User: The target is a DsrE/DsrF-like family protein from Eubacteriales.

Target sequence: MKVILHVNEKDRWDMAIGNIHNLLKLDPELIIEMLVHGEAIVNLEEKVSKSLGIYDDLEELSKKGVKFAACNNTMQKMKIDKNEMCDFVTVVPAGVMELIKKQNEGYSYVKP

Starting antibody Fv, numbered sequentially along each chain: VH: QITLKESGPTLVKPTQTLTLTCTFSGFSEDPDYLIFSWIRQPPGKALEWLASILYLDFKDYNPSLKSRLTVTKDTSKNQVVLTMTNMDPVDTATYYCARLRRRALDYWGQGTLVTVSS VL: DIQMTQSPSSLSTSVGDRVTITCRASQDIRSSLAWYQQKPGKAPKLLIYDATKLQSGVASRFSGSGSGTDFTFTISSLQPEDVATYFCQQYWGYLITFGQGTKLEIK

Backbone model:
Amino acid sequence: MKVILHVNEKDRWDMAIGNIHNLLKLDPELIIEMLVHGEAIVNLEEKVSKSLGIYDDLEELSKKGVKFAACNNTMQKMKIDKNEMCDFVTVVPAGVMELIKKQNEGYSYVKP
Amino acid sequence: QITLKESGPTLVKPTQTLTLTCTFSGFSEDPDYLIFSWIRQPPGKALEWLASILYLDFKDYNPSLKSRLTVTKDTSKNQVVLTMTNMDPVDTATYYCARLRRRALDYWGQGTLVTVSS
Amino acid sequence: DIQMTQSPSSLSTSVGDRVTITCRASQDIRSSLAWYQQKPGKAPKLLIYDATKLQSGVASRFSGSGSGTDFTFTISSLQPEDVATYFCQQYWGYLITFGQGTKLEIK
């Protein structure tokens, strides 16, 4: 089973991360991608995630196989270099296209 | 040595606008990534969060007070400024600035008492 | 808006006793909870962050436990200098909410 979570609002971050933890408790083999764009994308920056106290949780989830995908168009708009992102973050050309591609690959869409 | 210091008027008349400045120093982090919050405490009462100014100038406000509050940060001056309009005697409180890190307020200023009365 | 209900509102106990204070959140906040000590006329001091983690420079007799909605703050052996009001604080989403406080006294 495969799921892609769509997060574009910083105020929904905690709910999205909680959902991922709960899903992995229910099925540790679940294939999970979190696609991030909009204002929420800053939480994938290394300095920001460490300042917020969320970096270790993201790193742990990444080690469990969770994919964190960041929209390059959003990063360009906000002037965020890839070097500022956490090492485990994957940059995709456009967030909407990533959502479309993954749903075509059989991912279930969840917006927390 | 990390310090936070609130400054501004200690007496304000009803309907006036309050402007408080927090001057910060001694943090080793890049000031653009420092997050600060304003909190108040009426005499003998609980703490109430007012506003936070985050990285990239994102701002969060207490929804019940949002229309009256503005928070800004000037990293070149090491200052965070809170403006609160239409002051009322119920707004009499000690006002604190504090550094937000790991979702907790780990450094606080000593606070400044603001009295609102005729 | 997330409400924090703190209990008890006041507590009187003896030096050396174990002290327990609780906070309940109106919704699941995972571990996004902090505990503060405030002495009269002073700013709050952070003791515990992320529900269970001891802030640097804070005595080991202070501890926190819990997750989700129910949280507990403990002083393992009360010292005279621990007389203060203690507050919990949540930070879920963008909102910061404080408990009403627990006034701790020595009998």

All structures and binding outcomes here are computed predictions, not measurements.

Does VL R30K compromise binding relative to the starting design?

Model: Yes, it compromises predicted binding severely. VL R30, in CDR-L1, lies against target H21, hydrogen-bonds to it and forms a salt bridge with target D57. With lysine, no reliable binding pose emerges. The positive charge is preserved, so the site probably depends on the reach or the flat, hydrogen-bonding guanidinium group of arginine. The starting design remains the running best.

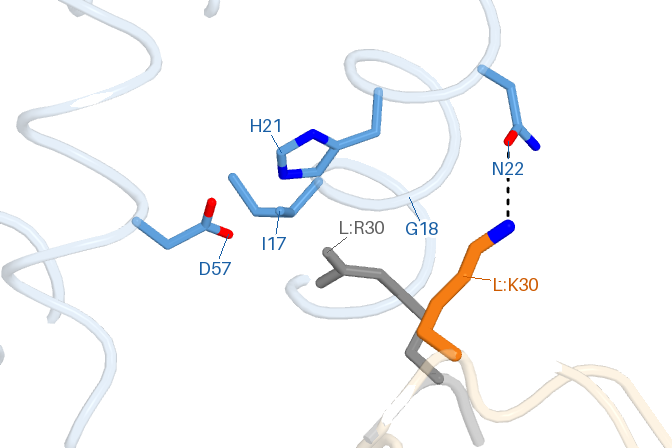
VL R30K near target G18, H21 and D57, with the old side chain in gray, the new one in orange and target residues in blue. Throughout, dashed lines are the polar contacts of just the one model drawn; a bond that most other predictions lack is treated as absent in the text.

User: Tag the VH F58I mutant as better, worse or a tie.

Model: Better, by prediction, and it becomes the running best. This CDR-H2 position meets target K10, E39 and V42 with either side chain, but its surroundings change. VH I35 gains contact with target L52, and VH L56 with target M78. VH Y55 trades target N43 and L52 for E45, and VH D60 is no longer close to the like charge of target D11. The smaller, branched isoleucine may let the loop settle more comfortably.

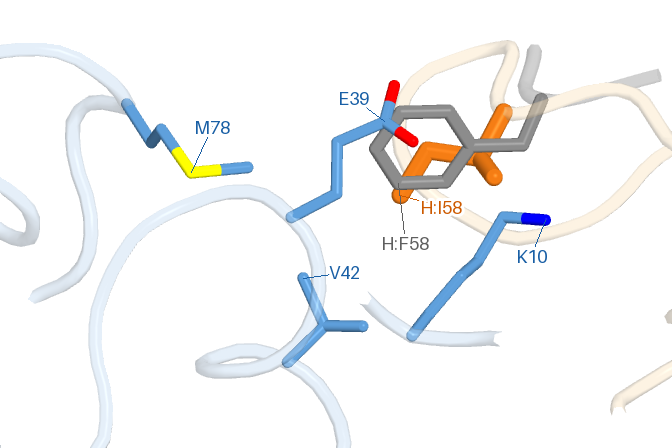
VH F58I with target K10, E39, V42 and M78.

User: What does VL G93Y do to affinity for the target?

Model: It lowers predicted affinity sharply, so glycine stays. The backbone of VL G93, in CDR-L3, hydrogen-bonds to D14 on a target helix, whereas the mutant cannot be placed with confidence. Glycine may help the loop adopt a favorable shape, though there are no new contacts to confirm that.

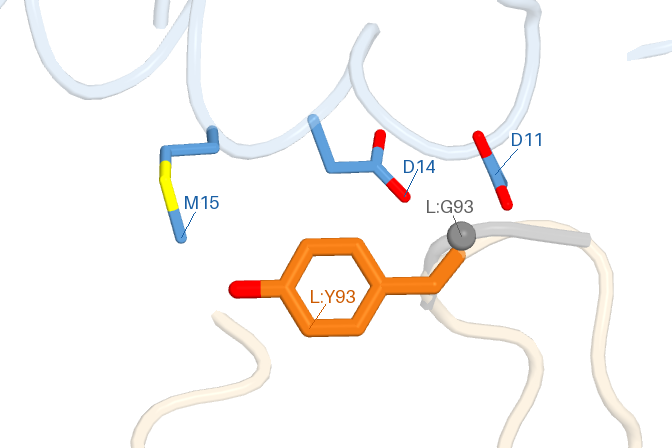
VL G93Y beside target D11, D14 and M15.

User: How does VH D60Q fare against the running best?

Model: It fares far worse in the prediction and is dropped. VH D60, in CDR-H2, forms a salt bridge with target K10, and the glutamine mutant has no dependable pose. Glutamine is polar but neutral, which suggests that the negative charge facing that lysine matters.

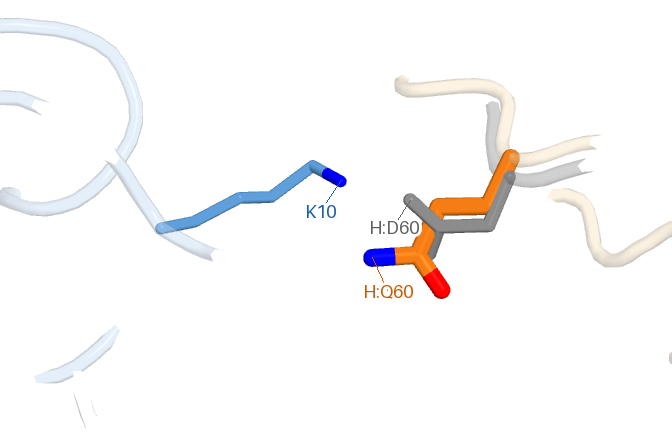
VH D60Q near target K10, with the mutant laid onto the earlier design's pose.

User: Does VL W92F/Y94D enhance binding?

Model: No, it greatly reduces predicted binding, and neither substitution is kept. In the running best, VL W92 rests against target D14, while VL Y94 contacts target K10 and L52 and hydrogen-bonds to target N43. Shrinking one CDR-L3 aromatic and making the other acidic leaves no convincing bound arrangement. This mutant alone cannot show which change is responsible.

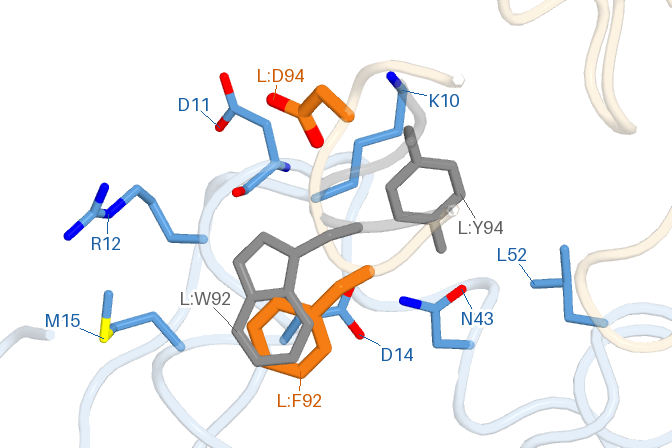
VL W92F/Y94D laid onto the earlier design's pose, near target K10, D11, D14, N43 and L52.

User: Does VL R30W bind less well than the running best?

Model: Yes, it is predicted to bind far less well, so arginine stays. The modelled complex becomes too uncertain to read contacts from. Tryptophan offers a broad surface that could suit target H21, but it cannot form arginine's salt bridge with target D57. Taken with the lysine mutant, this suggests that neither bulk nor charge is enough alone.

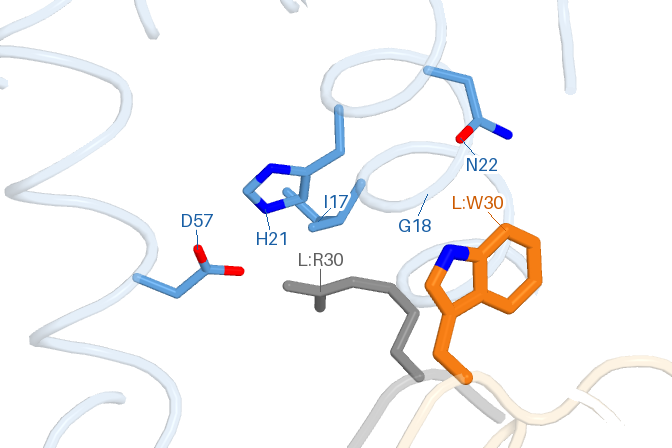
VL R30W with target I17, G18, H21, N22 and D57.

User: Does VH R101Y compromise binding relative to the running best?

Model: No, it is a predicted improvement, and it joins VH F58I in the running best. Arginine at this CDR-H3 position only grazes target S51, whereas tyrosine sits against it. Hydrogen bonds also appear from VH Y55 to target E45 and from VH R103 to the backbone of target L52. The ring plausibly steadies the loop against this helical stretch better than a flexible, charged chain does.

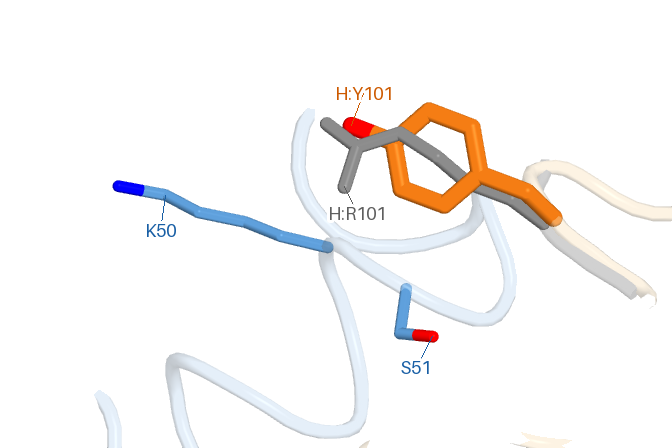
VH R101Y beside target K50 and S51.

User: Is VH R103K better, worse or a tie?

Model: A predicted tie, so the running best keeps arginine. VH R103, in CDR-H3, makes a salt bridge with target D14 along with its hydrogen bond to the target L52 backbone. Lysine only brushes target D14, L52 and I54. Those arginine interactions seem to add little net benefit, perhaps because water can satisfy the same groups.

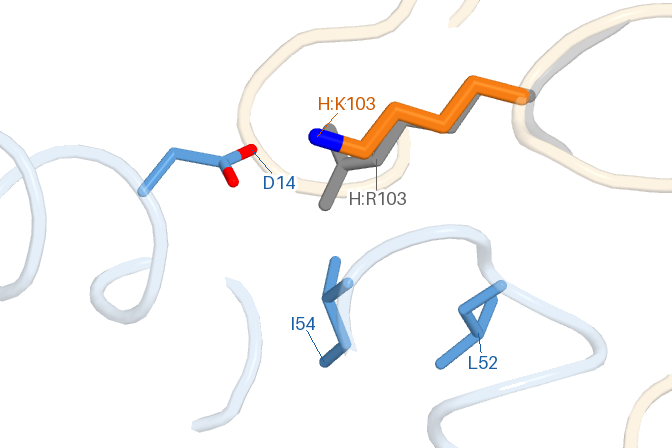
VH R103K with target D14, L52 and I54.

User: What does VH I58Y/VL R30W do to affinity?

Model: It lowers computed affinity substantially, and the pair is set aside. VH Y58 meets target K10, E39 and V42, as isoleucine does. VL W30 lies against target G18, giving up arginine's bonds to target H21 and D57. Elsewhere, VH Y55 moves from target E45 to N43 and L52, and VH L56 leaves target I80. VL R30W is very unfavorable alone and could account for the drop, so the effect of VH I58Y remains unknown.

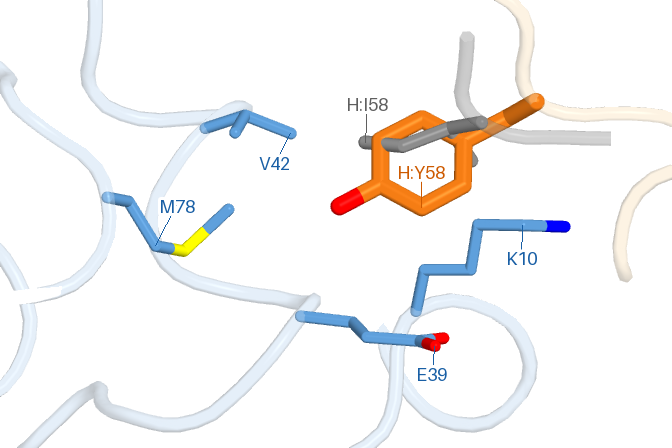
The VH I58Y substitution with target K10, E39, V42 and M78.

User: Briefly, how does VH I35Q fare compared with the running best?

Model: It is predicted to fare much worse, and isoleucine stays. VH I35, in CDR-H1, makes a hydrophobic contact with target L52, while the mutant finds no trustworthy pose. A polar amide is probably a poor partner for a leucine side chain, which offers it no hydrogen bonds.

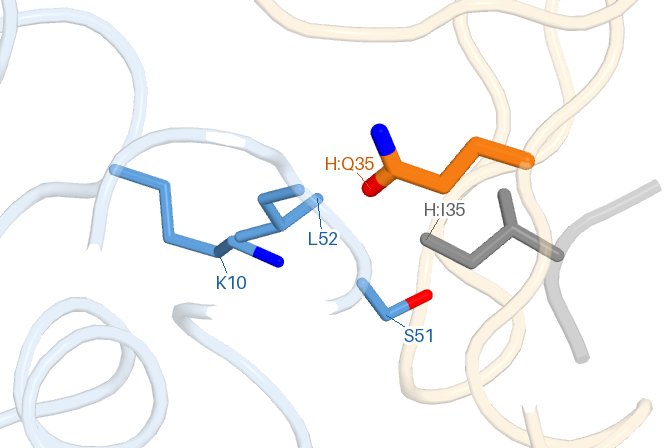
VH I35Q near target K10, S51 and L52.

User: Does VL Y91R enhance binding to the target?

Model: No, modelled binding falls steeply, and the running best stands. Both side chains at this CDR-L3 position make only glancing contact with target D14 and L52, and arginine gains no salt bridge. Elsewhere, the hydrogen bonds from VH Y55 to target E45 and from VH R103 to target L52 disappear, and VL Y94 shifts from target K10 to D11. The harm may be indirect, with an aromatic ring here helping to support the neighboring loops.

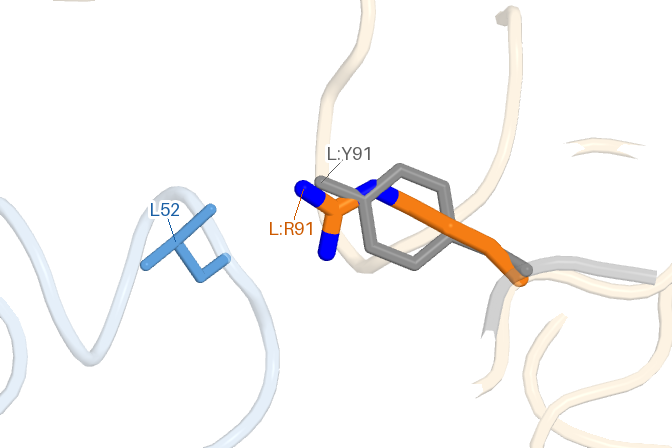
VL Y91R beside target L52.

User: Does VH K59S/VL Y91F bind less well than the running best?

Model: No, it is predicted to bind better, and both substitutions are carried forward. VH position 59, in CDR-H2, scarcely reaches target K10 before or after, and VL position 91 still only skims target D14 and L52. The contacts therefore do not explain the gain. Removing a positive charge near target K10 could help, as could removing a hydroxyl near target L52, but neither change can be credited separately.

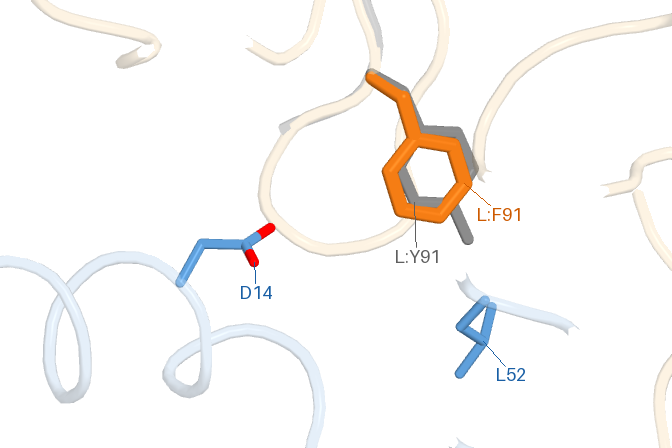
The VL Y91F substitution with target D14 and L52.

User: Does VL Y94D by itself compromise binding?

Model: No, it roughly matches the running best in the prediction, and tyrosine is retained. Aspartate gives up tyrosine's contact with target L52 and hydrogen bond to target N43. It stays against target K10, adds a salt bridge to it and hydrogen-bonds to the backbone of target D11, apparently an even exchange. This points toward VL W92F as the trouble in VL W92F/Y94D, although the background differs and the combination itself could be at fault.

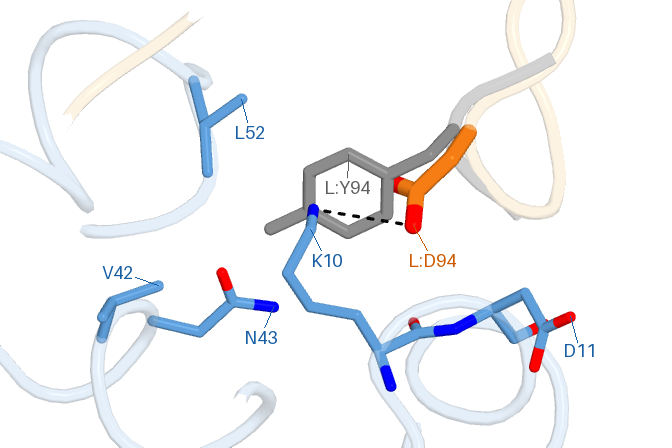
VL Y94D among target K10, D11, V42, N43 and L52.

User: Which tag fits VH Y55K: better, worse or tie?

Model: Tie, as computed, leaving the running best unchanged. VH Y55, in CDR-H2, lies against target E45 and V48 and hydrogen-bonds to the glutamate. Lysine forms a salt bridge with target E45 instead. Meanwhile VH L54 gains contact with target V42 and V48, and VH L56 loses target M78 and I80. The new charge pair and packing seem to offset what is lost.

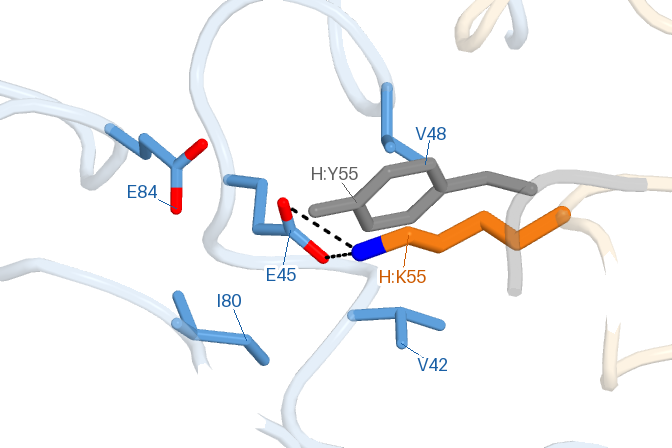
VH Y55K with target V42, E45, V48, I80 and E84.

User: What does VL Y94G do to the binder's affinity?

Model: Nothing meaningful; predicted affinity holds steady, and the substitution is not adopted. Tyrosine's interactions with target K10, N43 and L52 give way to faint contact with target K10 and D14. VH Y55 also gains target V42 and loses its hydrogen bond to target E45. Since the whole side chain can go at little cost, VL Y94 probably contributes less than its contacts imply.

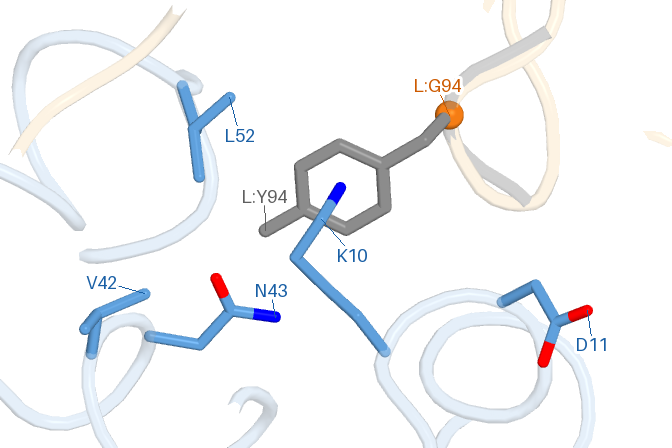
VL Y94G near target K10, D11, V42, N43 and L52.

User: How does VH Y55M/VL G93Y fare compared with the running best?

Model: It fares worse by prediction, and neither change is kept. VH M55 still touches target E45 but loses the hydrogen bond and the contact with target V48, while VH I58 loses target V42. VL Y93 preserves the backbone hydrogen bond to target D14 and adds packing against target D14 and M15. Tyrosine can evidently be accommodated here, yet both mutants containing it do worse. How this loss divides between the two substitutions is unclear.

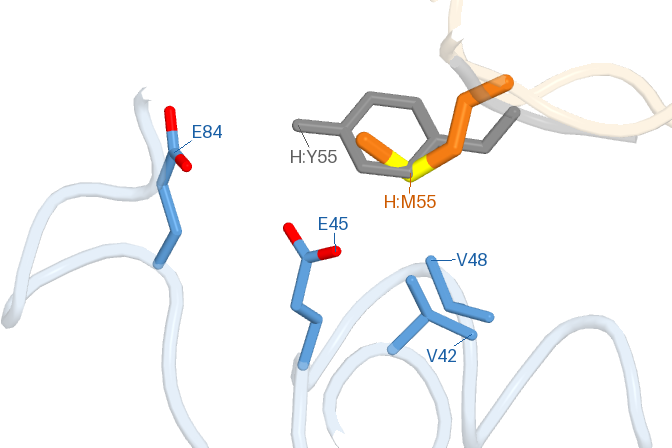
The VH Y55M substitution with target V42, E45, V48 and E84.

User: Does VH L56F enhance binding?

Model: No, predicted binding is essentially unaltered, and leucine stays. VH L56, in CDR-H2, nestles against target M78 and I80, whereas phenylalanine finds no consistent partner. VH Y55 also loses packing with target E45 and V48, but VH L54 picks up target V48 and VH Y33 gains a backbone hydrogen bond with target S51. As with VH Y55K, the contact with target M78 and I80 appears replaceable.

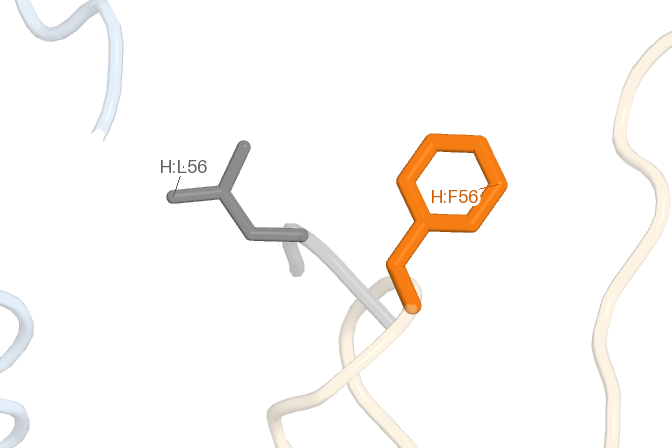
VH L56F, with the old binder laid onto the new pose and no target residue close enough to draw.

User: Which design is best overall, and what does this target want from a binder?

Model: The best design carries VH F58I/K59S/R101Y and VL Y91F. It is predicted to bind far better than the start, and its interface is modelled with confidence.

Final sequence: VH: QITLKESGPTLVKPTQTLTLTCTFSGFSEDPDYLIFSWIRQPPGKALEWLASILYLDISDYNPSLKSRLTVTKDTSKNQVVLTMTNMDPVDTATYYCARLYRRALDYWGQGTLVTVSS VL: DIQMTQSPSSLSTSVGDRVTITCRASQDIRSSLAWYQQKPGKAPKLLIYDATKLQSGVASRFSGSGSGTDFTFTISSLQPEDVATYFCQQFWGYLITFGQGTKLEIK

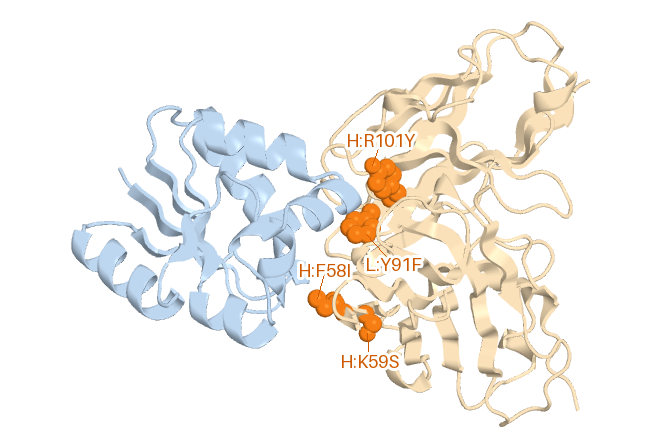
The whole final complex, with the target in pale blue, the binder in pale orange and the side chains that differ from the start as orange spheres.

The predictions favor two charged anchors and a hydrophobic one: arginine at VL 30 facing target H21 and D57, aspartate at VH 60 facing target K10, and isoleucine at VH 35 against target L52. Around these, they prefer isoleucine to phenylalanine at VH 58, beside target K10, E39 and V42, and tyrosine to arginine at VH 101, against target S51. Serine at VH 59 and phenylalanine at VL 91 are favored as a pair. Near target D14, they support keeping VL G93 and, less directly, VL W92.

There is more latitude elsewhere. Predicted binding holds with aspartate or glycine at VL 94, lysine at VH 55 or VH 103, and phenylalanine at VH 56, each taken singly, so a visible contact is not always a necessary one.

The predictions disfavor lysine or tryptophan at VL 30, a neutral amide at VH 60, a polar amide at VH 35, arginine at VL 91 and tyrosine at VL 93. At the anchors, even a seemingly conservative substitution can carry a large predicted cost.